Reviewing an antibody Fv against a Trichococcus DNA topoisomerase, mutation by mutation

Target, DNA topoisomerase from Trichococcus (possibly one domain of it): MSDTFFQEKTREQVLEWLRVKYDKGFRYVVRDCVNDTWLVIYSMKPKRYMDDGCWGYRERDFDNIESMPAEIIRNSDMHEISWNNRSPTDLEKLLKIGVK
Starting antibody Fv, VH and VL: VH: QVQLQQSGAELVRAGSSVKMSCKASGYTFSSYIFNWVKQRPGQGLEWIGYIIANSGKTSYNEKFKGKTTLTVDRSSSTAYMQLRSLTSEDAAVYFCAREKYFDRPIPLSKMESWGQGTTLTVSS VL: DIQMTQTTSSLSASLGDRVTISCRASQDISTVLNWYQQKPDGTVKLLIYYAKNLQSGVPSRFSGSGSGTDYSLTISNLEHEDIATYFCQQTLQLPRTFGGGTKLEIK

The two are predicted to dock like this:
């Protein structure tokens, strides 16, 4: 387990981490229902599995090796990233990439 | 609703090997992780390992590494566990249990469906 | 390895009672804990996942709580069908480990 999982990270630490991960190819961030103390990032658009209370790659993408493994960071207070969001949060928008 | 059907009871000589099966019904076998769990008579539950049906990637409890081999056959939707060099310590009920595969550092890890168990008896 | 301890191995209660079964981890497991029920015939069923989330099809009289190292399963309004052995399990780290179990009997 990495330091990002065990230690609560501030909003600023999360945004800094997300920018590094965006440069590596990650594009989406979400928060699960079953445990809302961490954020999960994906390189391809995840699906919200209502019966399981978590996000995940779609079943058809399990055979597609182009997706990178998801990663997590402990954060409880970035409330704009919520299970109740119908769509995963777009990192490009969240990080204001290309906004002047 | 999906059922896991495990192979029948086994009586096997000490020193030999046994291979038991866990057949899943349903459409998306490759979307699951299959766990194996040991229970000796009157005892608790002990996790042996799992296998990811999609890739065949395994993870073993170190106690059972060398003793066990986990495999899957996607065409028959069946997970297998082989035990080798059997001793009286291996006499137990063995369960398979299914969890959904979520490709993430901490998977959901709920064993949501369990097979009925396969009883293994080891003779001298 | 993370050790899971259920100090009460056997417990008797009456129908209608509220029963609490405890489970302690040797280190912080961050709510990554499941509860299972094993009936006398040997069949095993998931009750609770991630400490507090009720599995689909499980009666609402079952609930889970806890954080850090200390976790509990509560059964309210005890019914005869609740005669079973109850196991906690951590899945935060490999190997996945179970508690020793708590056998519930009804007087």

Residues are numbered sequentially along each chain shown. Every structure and every statement about binding here comes from computational prediction, not from measurement.

The site on the target mixes greasy and acidic surface. Phe5 and Phe6 lie on one helix, and Phe62, Asp63, Ile65 and Glu66 on another. Strands supply Trp38, Tyr49 and Cys54, while loops add Val34 and the acids Asp32, Asp51, Asp52 and Glu59. In the starting model, VH covers the Phe62 helix with CDR-H1 and CDR-H2 and spreads CDR-H3 over the middle of the site. There, VH Lys100 and Lys110 pair with target Asp52, and VH Arg104 pairs with target Asp32. VL sits mainly around target Val34, with VL Leu92 touching target Phe5.

The first variant carries isoleucine in place of Leu108 in CDR-H3 of VH. It is computed to be neutral, so the working design stays as it is. Leu108 rests against target Val34 and Asp52; Ile108 touches Cys54 instead. Elsewhere VL Tyr49 gains a hydrogen bond to the backbone of target Asp51, while VL Thr31 loses one to Asn35. One plausible reading is that two greasy side chains of equal size serve about equally well here.

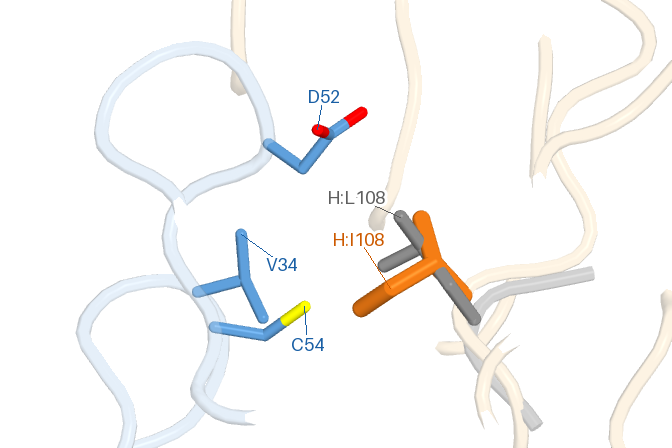
VH isoleucine (orange) in place of Leu108 (gray), with target Val34, Asp52 and Cys54 in blue. Here and below, any dashes link polar atoms that lie close in one sampled model; the text counts only contacts that most of the models share.

The next variant combines three VH mutations, threonine in place of Ser30, tyrosine in place of Phe102 and aspartate in place of Leu108, with tyrosine in place of Asn53 in VL. The predicted effect is strongly negative, and the working design is kept. Before the change, Phe102 lies against target Tyr49, Asp52 and Cys54, Leu108 against Val34 and Asp52, and VL Asn53 against Val34. The model of the variant is too uncertain to assign new contacts. Aspartate near target Asp52 probably adds repulsion, but the four mutations can't be separated.

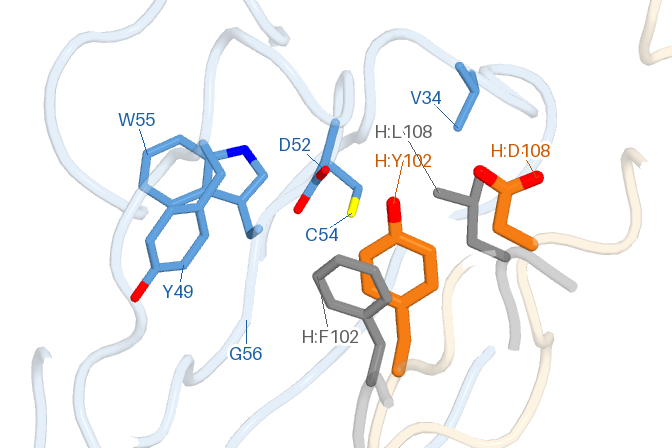
VH tyrosine in place of Phe102 and aspartate in place of Leu108, near target Val34, Tyr49, Asp52 and Cys54.

In CDR-H2 of VH, this variant has tyrosine in place of Asn54. The mutation is computed to be favorable, and it enters the working design. Asn54 contacts target Phe62, with hydrogen bonds to that residue's backbone and to Asp63. Tyr54 gives up the backbone bond but keeps the one to Asp63, and it lies against both Phe62 and Glu59. The likely gain is an aromatic surface for Phe62 without losing the polar link to Asp63.

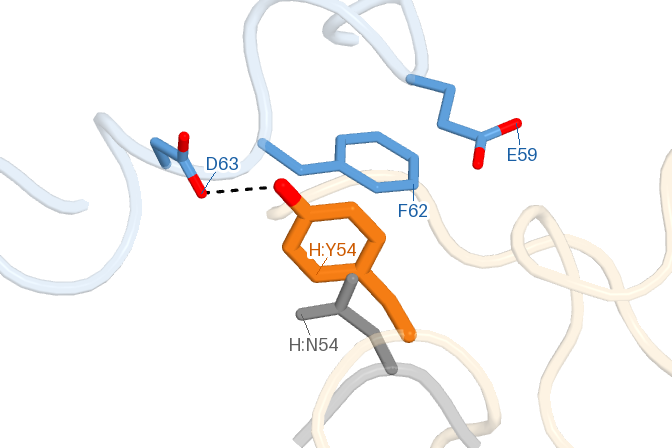
VH tyrosine in place of Asn54, beside target Glu59, Phe62 and Asp63.

Four mutations come together here: glutamine in place of Glu99 in VH and, in VL, valine in place of Ser30, phenylalanine in place of Tyr49 and leucine in place of Tyr50. The modelled interaction gets stronger, and all four are carried forward. VL Ser30 touches target Trp38 and bonds through its own backbone to Asn35; Val30 instead meets Phe5, Phe6 and Trp38. Phe49 keeps its predecessor's contact with Val34, Leu50 keeps Val34 but drops Asn35, and VH residue 99 has no steady contact either way. Valine's greasy fit among aromatic residues may help, though this variant alone can't show which mutation matters.

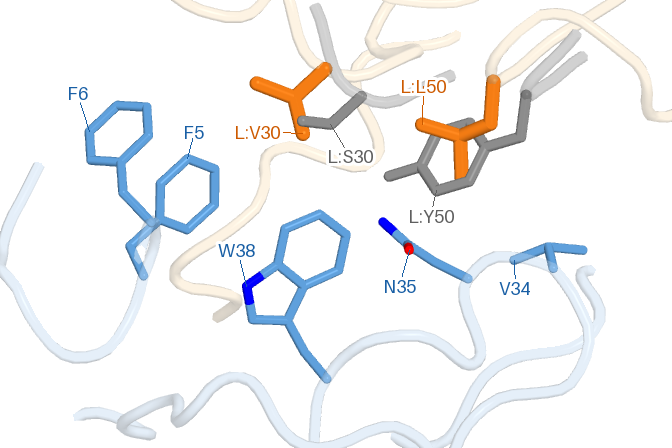
VL valine in place of Ser30 and leucine in place of Tyr50, near target Phe5, Phe6, Val34, Asn35 and Trp38.

At VL position 50, in CDR-L2, this variant has phenylalanine in place of Leu50. The predicted effect is close to nil, and leucine stays in the working design. Leu50 rests on target Val34; Phe50 does the same and also reaches Asn35. The added contact brings no predicted benefit, perhaps because either greasy side chain already covers Val34.

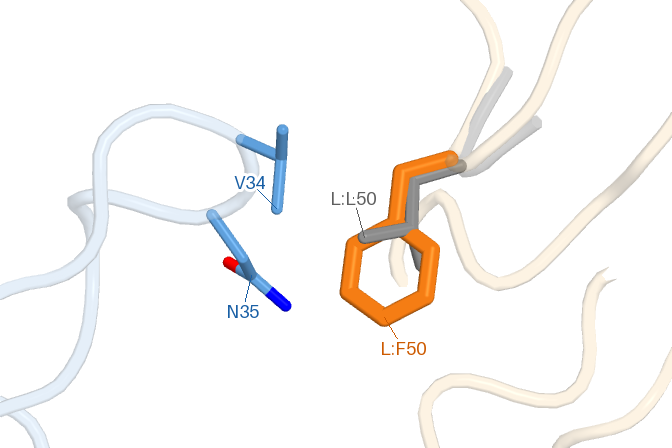
VL phenylalanine in place of Leu50, beside target Val34 and Asn35.

In the middle of CDR-H3, this variant has arginine in place of Asp103 of VH. It is computed to be favorable and becomes the working design. Asp103 touches target Tyr57 and Ile65 and bonds to the backbone of Ala70. Arg103 leaves these for Tyr49, Asp52 and Cys54, and forms salt bridges with Asp51 and Asp52. Neighbors adjust too: VH Tyr101 gains a hydrogen bond to target Glu66, and VH Tyr54 now touches that residue. The simplest inference is that a positive charge suits this acidic patch better than a negative one.

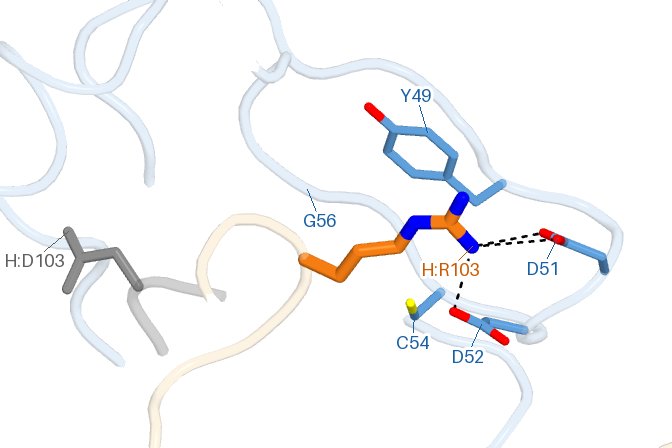
VH arginine in place of Asp103, with the old binder laid onto the new pose and target Tyr49, Asp51, Asp52 and Cys54 shown.

This variant puts glycine in place of Phe102 and glutamate in place of Arg103 in VH, and tyrosine in place of Asp28 and leucine in place of Phe49 in VL. The predicted effect is strongly negative, so none is kept. In the working design, VH Phe102 lies among target Tyr49, Tyr57, Glu59 and Phe62, while VH Arg103 pairs with Asp51 and Asp52. No reliable contacts can be read from the new model. Glycine removes the aromatic side chain and glutamate reverses the charge facing two acids; both probably hurt, but their shares are unknown.

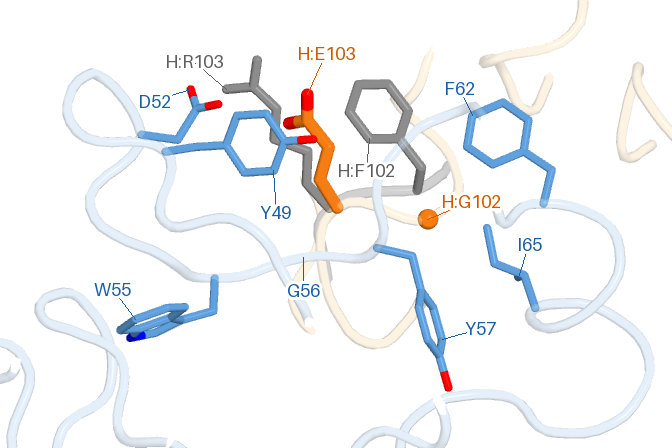
VH glycine in place of Phe102 and glutamate in place of Arg103, near target Tyr49, Asp52, Tyr57 and Phe62.

Here VH has arginine in place of Phe102 and isoleucine in place of Leu108, while VL has serine in place of Leu50 and phenylalanine in place of Leu92. The modelled interaction gets much weaker, and the working design stands. Arg102 forms salt bridges with target Asp52 and Glu59 but loses contact with Tyr57 and Phe62. The whole pose shifts, and VH Arg103 loses its salt bridge with Asp51. New charge pairs apparently don't repay the lost aromatic contact, although the other three mutations may contribute.

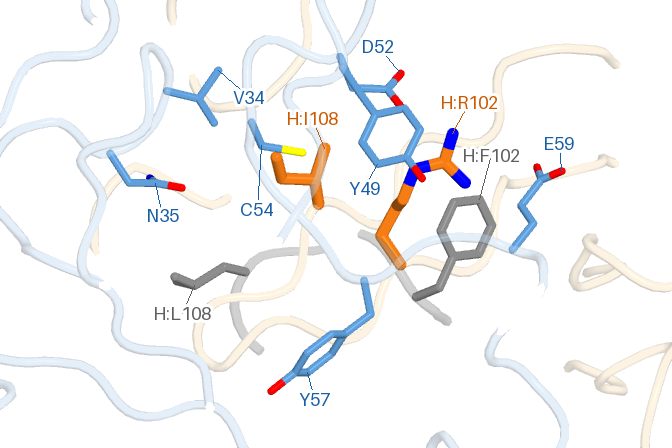
VH arginine in place of Phe102 and isoleucine in place of Leu108, near target Val34, Asp52, Cys54, Tyr57 and Glu59.

In CDR-L1 of VL, glutamate takes the place of Asp28. The mutation is computed to be neutral, and aspartate stays. Asp28 only grazes target Phe6, whereas Glu28 makes fuller contact with it. VH Arg104 trades its salt bridge with target Asp32 for a hydrogen bond to the backbone of Asp52. Both versions keep the same charge at the edge of the site, which fits the small effect.

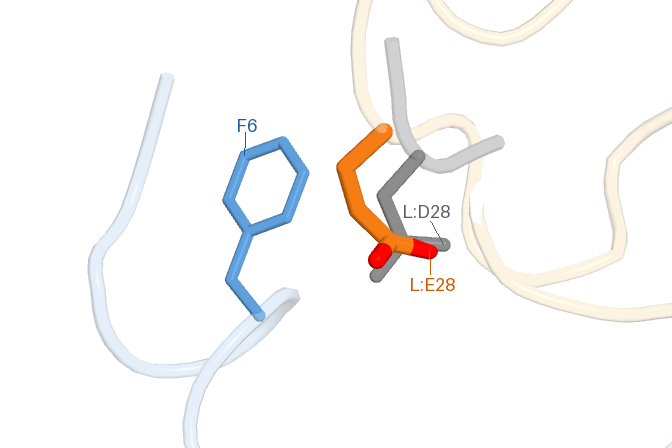
VL glutamate in place of Asp28, beside target Phe6.

In CDR-H1 of VH, this variant has valine in place of Thr28. It is computed to be unfavorable, and threonine is retained. Thr28 has only a marginal contact with target Glu59, while Val28 rests against Phe62. VH Arg104 also loses its salt bridge with target Asp32. The direct contacts look no poorer than before, so they don't clearly explain the result.

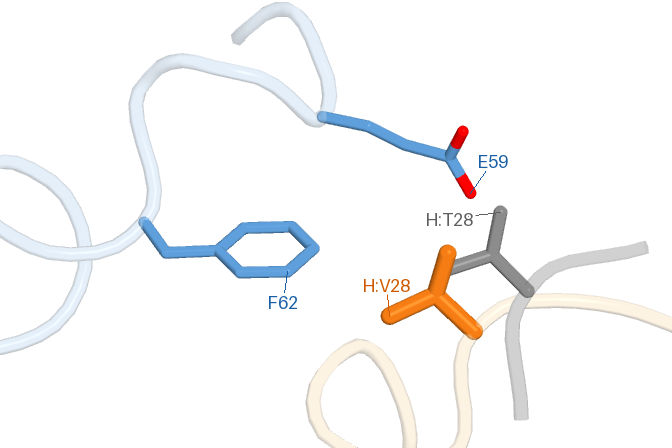
VH valine in place of Thr28, near target Glu59 and Phe62.

This variant has phenylalanine in place of Tyr54, serine in place of Arg104 and isoleucine in place of Lys110 in VH, with glycine in place of Asp28 in VL. The predicted effect is strongly negative, and the working design is unchanged. Phe54 still covers target Phe62 but loses the hydrogen bond to Asp63. Ser104 replaces a salt bridge with Asp32 by a hydrogen bond, and Ile110 loses the salt bridge with Asp52. Less positive charge opposite target acids is a reasonable explanation for the group, not for any one member.

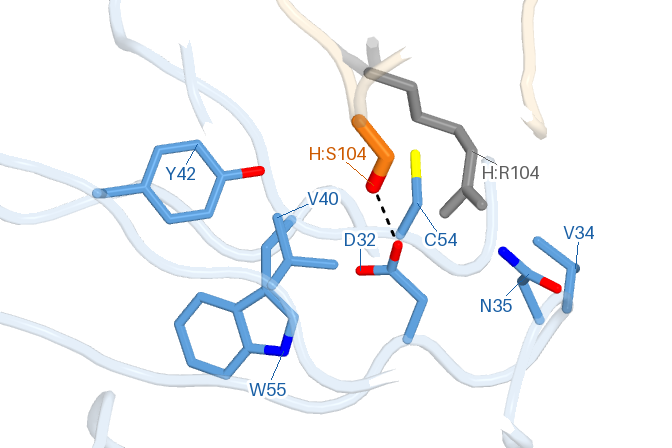
VH serine in place of Arg104, near target Asp32, Val34, Cys54 and Trp55.

At VH position 101, in CDR-H3, arginine takes the place of Tyr101. The modelled interaction gets weaker, and tyrosine stays. Tyr101 touches target Ile65 and hydrogen-bonds to Glu66. Arg101 keeps Ile65, bonds to its backbone and forms a salt bridge with Glu66, yet VH Arg104 loses its own with Asp32. The local contacts look richer, so they don't account for the decline.

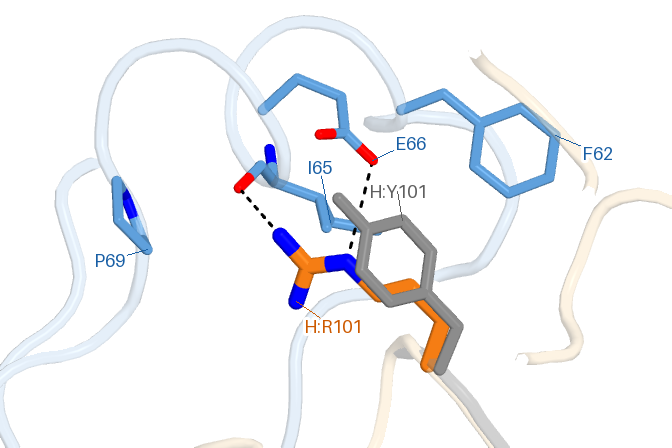
VH arginine in place of Tyr101, near target Phe62, Ile65, Glu66 and Pro69.

This variant joins tryptophan in place of Tyr101, phenylalanine in place of Arg104 and glycine in place of Pro105, all in VH, to arginine in place of Asn53 in VL. It is computed to be highly unfavorable and is set aside. Trp101 still touches target Ile65 and Glu66 but makes no hydrogen bond to Glu66. Phe104 exchanges the salt bridge with Asp32 for contact with Pro69. VL Arg53 keeps Val34 and adds a bond to the backbone of Cys33. Lost polar and charged pairing in CDR-H3 may outweigh that addition, but the causes remain mixed.

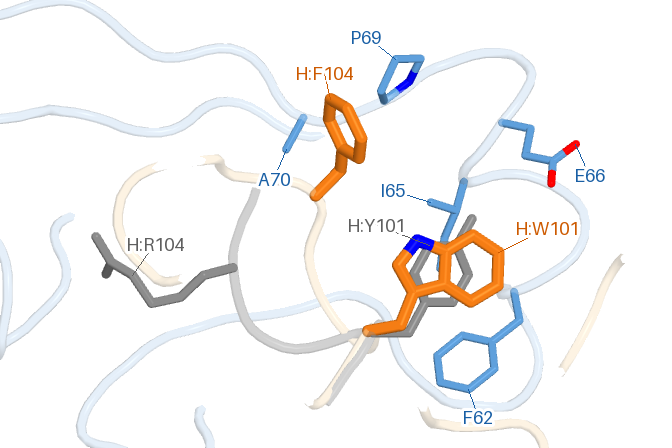
VH tryptophan in place of Tyr101 and phenylalanine in place of Arg104, with the old binder laid onto the new pose and target Ile65, Glu66 and Pro69 shown.

Four VH mutations make up this variant: aspartate in place of Ser30, lysine in place of Ser31, methionine in place of Tyr54 and leucine in place of Phe102. The predicted effect is strongly negative, and the working design is kept. Lys31 gains a salt bridge with target Glu59 but no longer touches Phe62. Met54 still reaches Phe62 but loses the hydrogen bond to Asp63, and Leu102 keeps only its backbone pairing with Tyr57. Losing two aromatic side chains probably costs more than one charge pair returns, though the group hides individual effects.

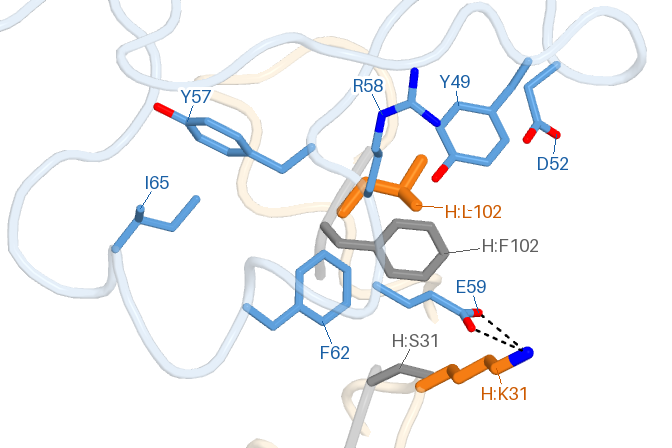
VH lysine in place of Ser31 and leucine in place of Phe102, near target Tyr49, Tyr57, Glu59 and Phe62.

In CDR-L1 of VL, this variant has serine in place of Val30. The modelled interaction gets much weaker, and valine remains. Val30 lies against target Phe5 and Trp38, while Ser30 merely brushes Phe6. VH Arg103 also loses its salt bridge with target Asp51. A small polar side chain probably suits this greasy pocket less well than valine.

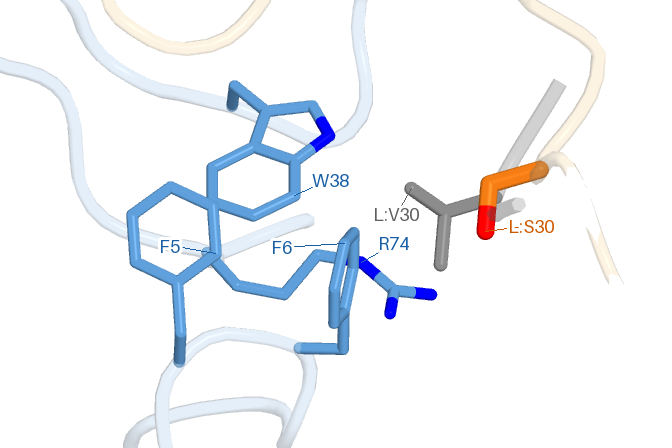
VL serine in place of Val30, near target Phe5, Phe6 and Trp38.

The best design overall is the working design reached with VH Arg103. It carries Tyr54, Gln99 and Arg103 in VH, and Val30, Phe49 and Leu50 in VL. It is predicted to bind far better than the start, with moderate confidence in its modelled interface.

Best design, VH and VL: VH: QVQLQQSGAELVRAGSSVKMSCKASGYTFSSYIFNWVKQRPGQGLEWIGYIIAYSGKTSYNEKFKGKTTLTVDRSSSTAYMQLRSLTSEDAAVYFCARQKYFRRPIPLSKMESWGQGTTLTVSS VL: DIQMTQTTSSLSASLGDRVTISCRASQDIVTVLNWYQQKPDGTVKLLIFLAKNLQSGVPSRFSGSGSGTDYSLTISNLEHEDIATYFCQQTLQLPRTFGGGTKLEIK

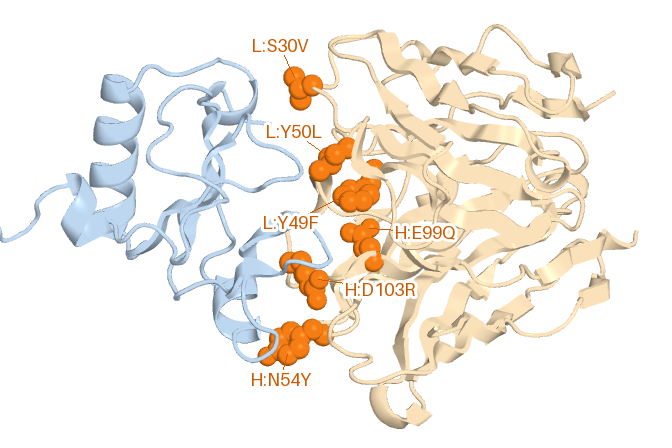
The whole complex, with the target in pale blue, the binder in pale orange and the side chains that differ from the start as orange spheres.

Taken together, the predictions favor a binder that sets greasy side chains against the target's aromatic residues and positive charge against its acids. The clearest evidence comes from single mutations. VH position 54 favors tyrosine over asparagine, for contact with target Phe62 and a bond to Asp63. VH position 103 favors arginine over aspartate, facing Asp51 and Asp52. VL position 30 favors valine over serine, against Phe5 and Trp38. VH position 101 favors tyrosine over arginine, a reminder that an extra salt bridge doesn't guarantee a better prediction, and VH position 28 favors threonine over valine for reasons the contacts leave open.

Other preferences are less certain. Phenylalanine at VH 102 appears important, since every variant that replaces it does much worse, but always alongside other mutations. The same doubt applies to keeping arginine at VH 104 and lysine at VH 110, opposite Asp32 and Asp52. Some positions look tolerant: leucine or isoleucine at VH 108, leucine or phenylalanine at VL 50, and aspartate or glutamate at VL 28. What the predictions advise against is placing acids opposite Asp51 and Asp52, putting small polar side chains beside Phe5 and Trp38, and giving up aromatic contact around Phe62 for charge alone.